# Reshaping a nanobody against a DUF5606 protein

The target was a DUF5606 domain-containing protein from Bacteroidota.

Target sequence: MSLDKILSIAGKPGLFRLITQARAGFVAESLLDGKRITVGLRNNVSVLSEIAIYTLDEELPLREVFLKIQVKEKGGKTAISHKSDKLKLEEYFFEVLPNYDEDRVYSSDIKKVVQWYNILHDNGIIDFSENGEEEGSEE

Starting nanobody, numbered sequentially along the chain: QLQLVESGGGLVQAGGSMRLSCAASGTITNYQLGWHRQAPGKQRELVAKIASTIPLYDDSVKGRFTISRDNTKNTVYLQMNSLKVEDTAVYYCAAVRPLGDPADYWGQGTQVTVSS

Structure prediction before any mutation:
């Protein structure tokens, strides 16, 4: 499953799978409860394949951050909860990505990364190496 | 930091077509891209945006405008067809990243004037 089809929608819990393009926007399905919604221009939508994390070097795609978490957790869920306090989230993320830009990446961003990884894991979306590295992306 | 430069605006008769371009100073792969417009005396409004390959449009431009992106050229486009006098505005390109960088990036704008 490509992160090209996984969405975060502001004000709505969890992640969504893109289902189909519709005239008024598109249809997305919640990875939490399977309910479908129509998404339009007024929704603040983020496609996970377009998200990157600031580092002190180059920006790192979220897919690669998820791969690093997966390696750290030996394919399991994170050792911490996204509901952990700021210090625990920051300590965890430093272990995952030691060169992340602490001035530009906030604890609320780390919370999302942890939460999203675990949602994807629970939905069997665990292959972070395959689709993001292929030249066959939609051009 | 990303810099955006719009081009392609100008004067066009109603019913005509025009294509706007927005050249970015760096890679746009990790950005949501959009076009906004501001008519005289009006608030700036979002006209179209593209997330990955998913275009979304304001109702006032559906079927007439097409947003697209070329990540290899770091450019986003707005093809405007069947132009109306009410489309007259300064058009702005915008880029946003959902995580890590709270600041939106904006171009300087390009004037589009549609005459009757």
């Amino acid at each position: 499953m490509s992160l090209d089809k996984i969405l975060s929608i502001a004000g709505k819990p969890g992640l969504f799978r893109l289902i189909t393009q519709a005239r008024a926007g598109f249809v997305a399905e919640s990875l939490l409860d399977g309910k479908r919604i129509t998404v339009g221009l007024r929704n603040n939508v983020s496609v996970l394949s377009e998200i990157a994390i600031y580092t002190l070097d180059e920006e790192l795609p979220l897919r690669e951050v998820f791969l690093k978490i997966q390696v750290k957790e030996k394919g399991g869920k994170t050792a911490i909860s996204h509901k952990s306090d700021k210090l625990k989230l920051e300590e965890y993320f430093f272990e995952v990505l030691p060169n992340y830009d602490e001035d530009r990446v906030y604890s609320s961003d780390i919370k999302k990364v942890v939460q999203w990884y675990n949602i994807l894991h629970d939905n069997g979306i665990i292959d972070f190496s395959e689709n993001g590295e292929e030249e066959g992306s939609e051009e | 930091q990303l810099q955006l430069v719009e081009s392609g605006g100008g004067l066009v008769q109603a019913g005509g077509s025009m294509r706007l371009s927005c050249a970015a100073s760096g890679t746009i792969t990790n950005y949501q891209l959009g076009w906004h417009r501001q008519a005289p005396g009006k608030q700036r409004e979002l006209v179209a945006k593209i997330a990955s390959t998913i275009p979304l449009y304001d109702d006032s431009v559906k079927g007439r405008f097409t947003i697209s992106r070329d990540n290899t050229k770091n450019t986003v486009y707005l093809q405007m067809n069947s132009l109306k006098v009410e489309d007259t505005a300064v058009y702005y390109c915008a880029a946003v990243r959902p995580l890590g960088d709270p600041a939106d990036y904006w171009g300087q704008g390009t004037q589009v004037t549609v005459s009757s």

All structures and binding effects here were computed rather than measured, so experiments could tell a different story.

## 1. L56→T

Swapping L56→T in the binder's CDR2 made the modelled interaction much weaker. Leucine had rested against target F26, G40 and L41, and without it no reliable binding pose emerged. Threonine was probably too short and polar for this greasy patch.

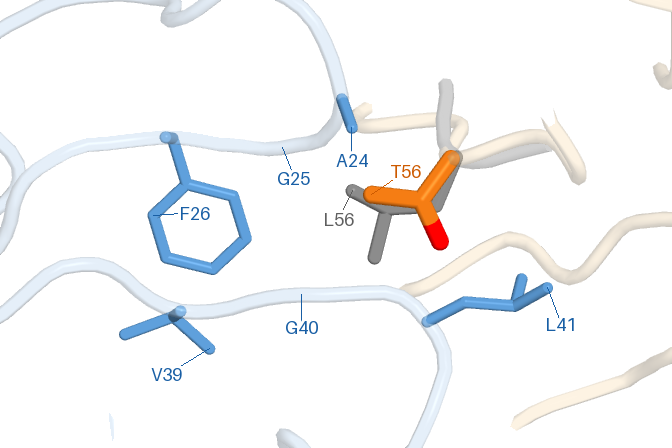
L56→T near target F26, G40 and L41, with the old side chain gray, the new one orange and target residues blue. These views use one predicted model apiece and draw its polar contacts as dashes; the description keeps to bonds found in a majority of the models.

## 2. P98→Y

Predicted affinity held level with P98→Y in CDR3, so proline stayed. Tyrosine kept the contact with target S46 but lost I51. Elsewhere, binder N30 gained a hydrogen bond and binder S52 lost one, so the changes may have balanced out.

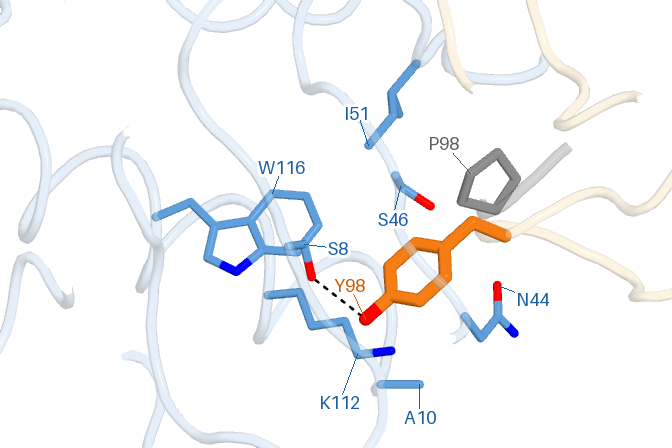
P98→Y beside target S46 and I51.

## 3. Y57→E and L99→K

The calculation disfavored Y57→E with L99→K and left the binder's placement uncertain. Y57 had only grazed target L41, whereas L99 had nestled among target I51, D109 and W116. Burying a charge in that largely hydrophobic pocket could explain the loss, though neither swap was tested alone.

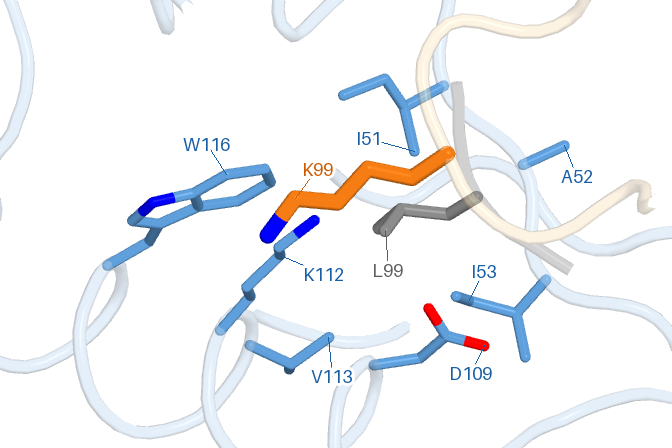
L99→K laid onto the earlier pose, among target I51, D109 and W116.

## 4. N30→H

With N30→H in CDR1, predicted affinity rose, and this variant became the working design. Asparagine had touched target A52. Histidine kept that contact, leaned against target E50 and hydrogen-bonded to its backbone, suggesting that the ring bridged this loop better.

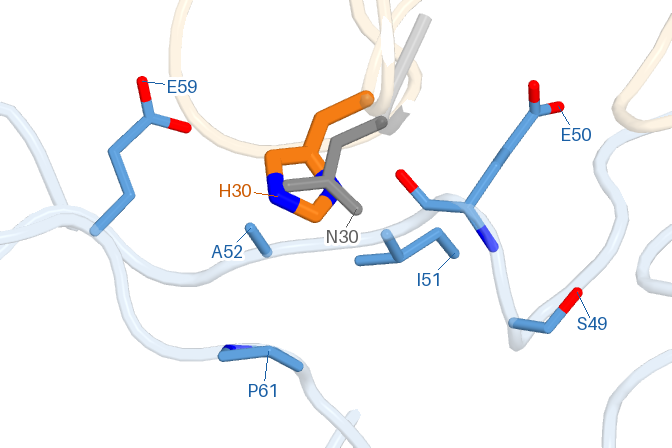
N30→H beside target E50 and A52.

## 5. Q32→I, K49→Y and Y57→D

Combining Q32→I, K49→Y and Y57→D sharply lowered predicted affinity. Q32 had hydrogen-bonded to the target backbone at V45, and K49 at L41 and N43. Their replacements still touched this stretch but made none of those bonds, plausibly leaving backbone groups unsatisfied. Position 57 also loosened its contact with target R23.

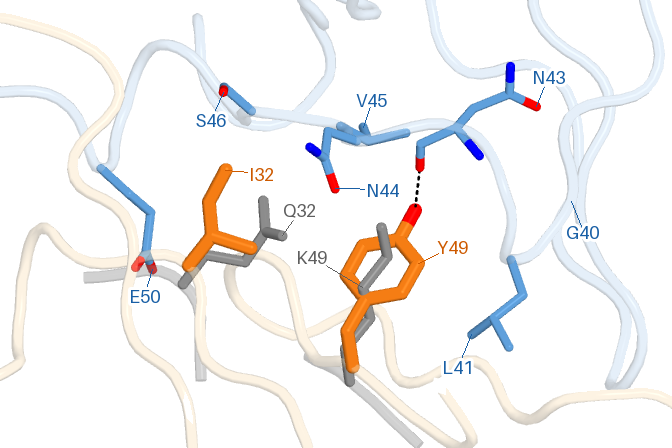
K49→Y and Q32→I along target L41, N43, V45 and S46.

## 6. A51→K and P98→Q

The pairing of A51→K and P98→Q was strongly disfavored by the calculation, with no dependable pose. A51 had brushed target V45, V47 and E50, while P98 had met S46, E50 and I51. Since position 98 had tolerated tyrosine, crowding by lysine was a reasonable but unproven suspect.

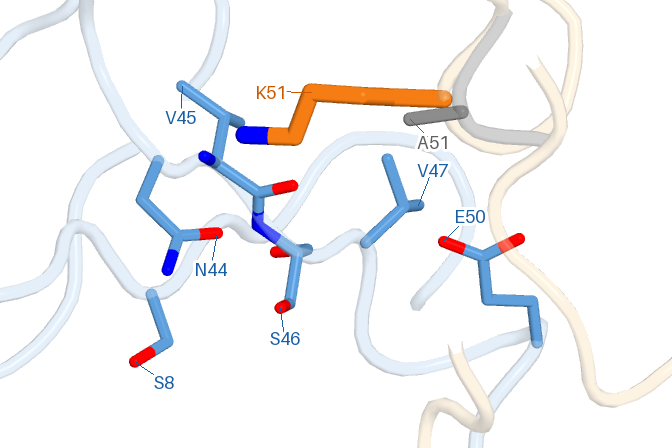
A51→K superimposed on the earlier pose, near target V45, V47 and E50.

## 7. S52→G and L99→F

The modelled interaction grew stronger with S52→G and L99→F, and both were carried forward. Phenylalanine retained leucine's contacts with target I51, D109 and W116 and also reached I53, K112 and V113. Glycine gave up target V47 but preserved its backbone hydrogen bond to E50.

Meanwhile, binder D101 gained a salt bridge to target R104, and binder P98 eased away from S46 and I51. Filling the pocket more fully probably helped, although the swaps' contributions could not be separated.

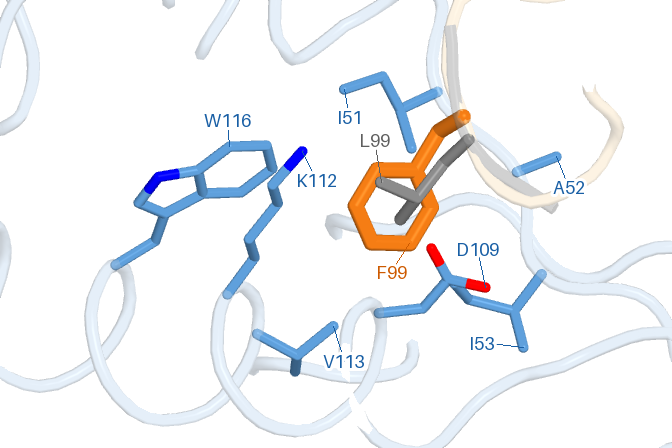
L99→F among target I51, I53, V113 and W116.

## 8. H30→Y, D101→A and D104→S

Together, H30→Y, D101→A and D104→S raised predicted affinity and entered the working design. Tyrosine lost histidine's hydrogen bond but covered target P61 as well as E50 and A52. Alanine exchanged the salt bridge for hydrogen bonds from its own backbone to target Y54 and the backbone of R104.

Binder Q32 also gained a hydrogen bond to target S46, while position 104 made no lasting contact before or after. The credit belonged to the combination.

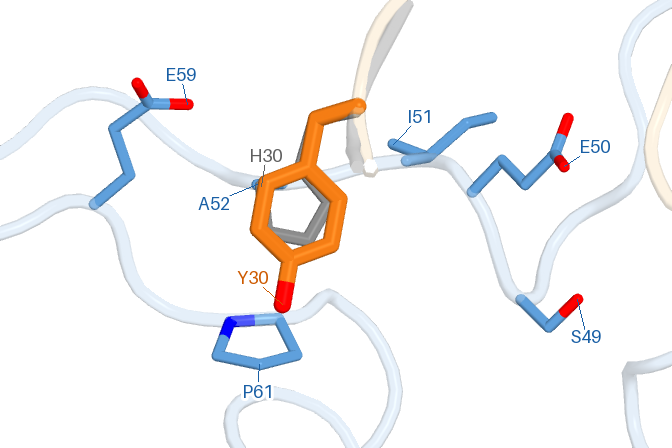
H30→Y beside target E50, A52 and P61.

## 9. Y30→E

On its own, Y30→E weakened the modelled interaction. Glutamate held on to target A52 but lost E50 and P61, and brought a negative charge close to target E59. Reduced packing and charge repulsion likely both contributed.

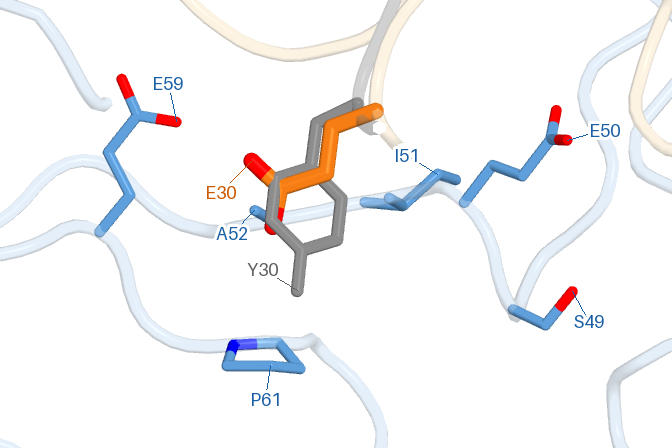
Y30→E near target E50, E59 and P61.

## 10. I54→D, L56→V and A101→Y

After I54→D, L56→V and A101→Y, predicted affinity fell steeply, and the complex could not be modelled reliably. I54 had lain against target L18 and F26, sharing F26 with L56. A carboxylate and a shorter side chain probably suited this oily surface poorly, though the bulky tyrosine may also have mattered.

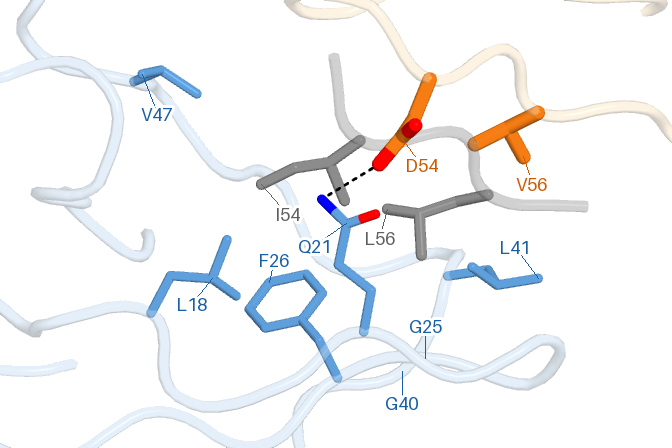
L56→V and I54→D near target L18, F26 and L41.

## 11. T29→N, Y30→I and A101→R

The variant carrying T29→N, Y30→I and A101→R was disfavored by the calculation. Position 29 still only skimmed target E50, and arginine preserved alanine's backbone bonds. Isoleucine's lost contacts with target E50 and P61 offered one explanation, and arginine's positive charge beside target R104 another.

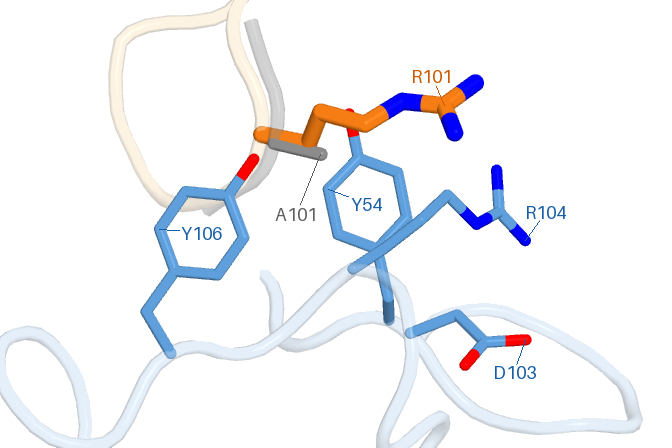
A101→R beside target Y54 and R104.

## 12. T29→E, L56→K and A101→T

Introducing T29→E, L56→K and A101→T left the modelled interaction far weaker, with no trustworthy pose. Lysine would have put a charge where leucine covered target F26 and L41. That was a plausible cause, but glutamate near target E50 or threonine near R104 could have added to it.

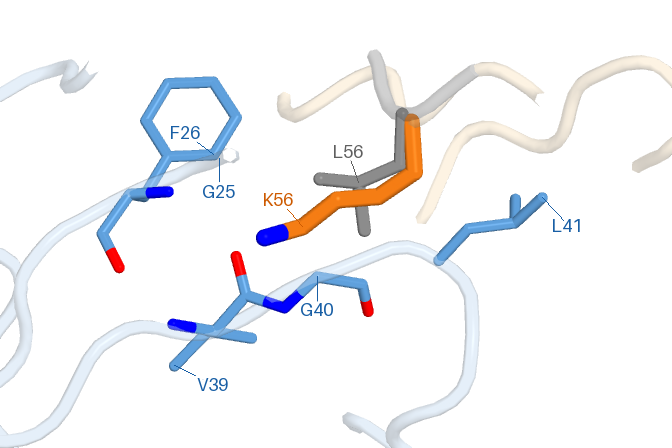
L56→K placed on the earlier pose, by target F26, G40 and L41.

## 13. Y30→H, V96→I and A101→P

Y30→H, V96→I and A101→P left predicted affinity about the same and were not kept. Histidine regained its bond to the target E50 backbone but lost P61. Proline, which lacks a backbone NH, gave up alanine's hydrogen bonds while resting against target Y54, R104 and Y106. Position 96 made no steady contact, and the other trades may have cancelled.

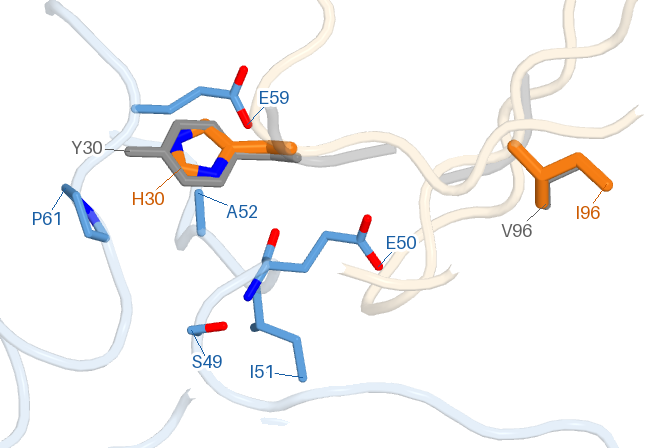
Y30→H and V96→I, with target E50, A52 and P61.

## 14. Y30→M, P98→E and F99→W

With Y30→M, P98→E and F99→W, predicted affinity dropped a long way. Methionine and tryptophan touched the same target residues as their predecessors, and glutamate added a hydrogen bond to target N44. The contacts did not explain this result.

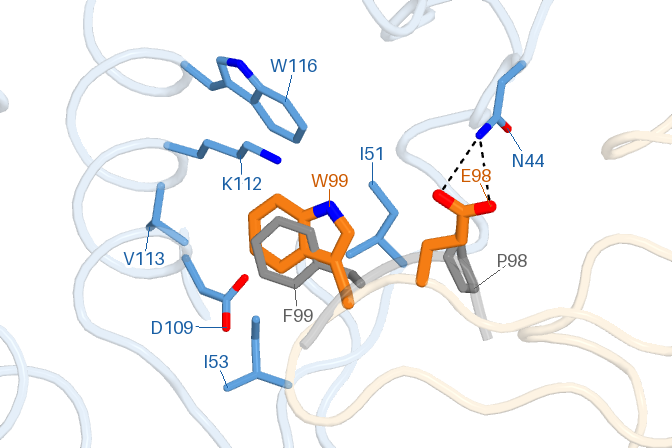
F99→W and P98→E near target N44, I51 and W116.

## 15. L56→M

The single swap L56→M made little difference to the modelled interaction, and leucine remained. Methionine likewise covered target F26, G40 and L41, although binder K62 lost a hydrogen bond to the target R23 backbone. The patch apparently accepted another nonpolar side chain of similar size.

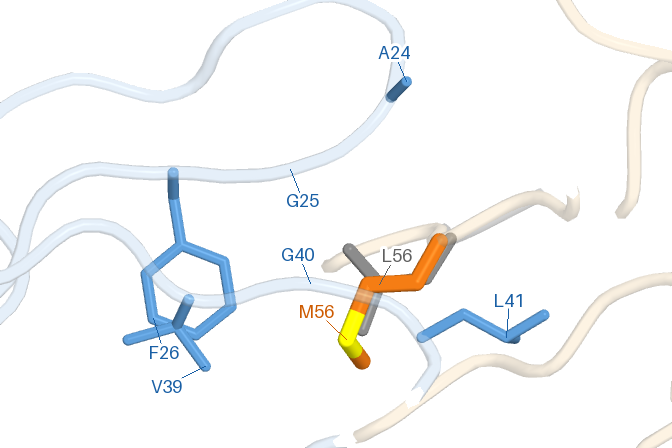
L56→M beside target F26, G40 and L41.

## 16. R97→I, F99→V and A101→I

R97→I, F99→V and A101→I were heavily disfavored as a set, and the calculation found no convincing pose. R97 had formed a salt bridge with target E59, bonded to the A52 backbone and leaned on Y54. Isoleucine could supply neither polar side-chain interaction, and valine probably underfilled the pocket, but no swap's effect was isolated.

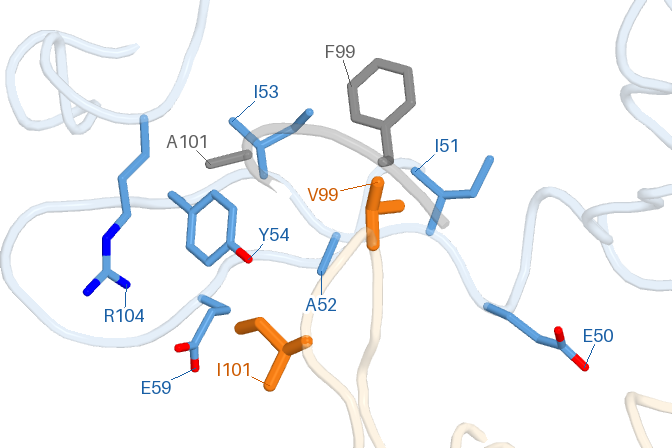
F99→V and A101→I near target I51, I53, Y54 and R104.

## What this target wants from a binder

The best design was variant 8, with predicted affinity far above the start. It carried N30→Y, S52→G, L99→F, D101→A and D104→S.

Final sequence: QLQLVESGGGLVQAGGSMRLSCAASGTITYYQLGWHRQAPGKQRELVAKIAGTIPLYDDSVKGRFTISRDNTKNTVYLQMNSLKVEDTAVYYCAAVRPFGAPASYWGQGTQVTVSS

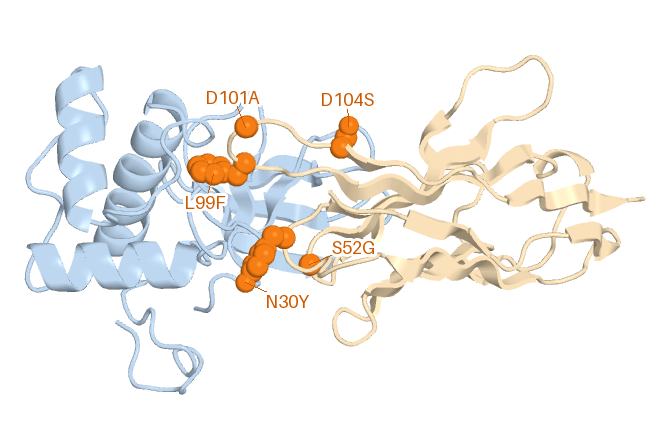
The final complex, with the target pale blue, the binder pale orange and side chains that differ from the start as orange spheres.

The predictions favored covering two hydrophobic areas. Binder I54 and leucine or methionine at 56 suited the patch around target F26, while binder F99 occupied the pocket lined by I51, I53, V113 and W116. At binder position 30, they favored a ring, tyrosine or histidine, against target E50 and A52.

Polar contacts completed the modelled interface. Binder Q32 and K49 bonded to the target backbone, binder R69 and R97 paired with target E50 and E59, and the small G52 and A101 bonded through their own backbones.

The clearest things to avoid were threonine at binder position 56 and glutamate at 30, each disfavored alone. With less certainty, the combined swaps argued against charges on the hydrophobic areas, a long side chain at 51, and removing the polar groups at 32, 49 and 97.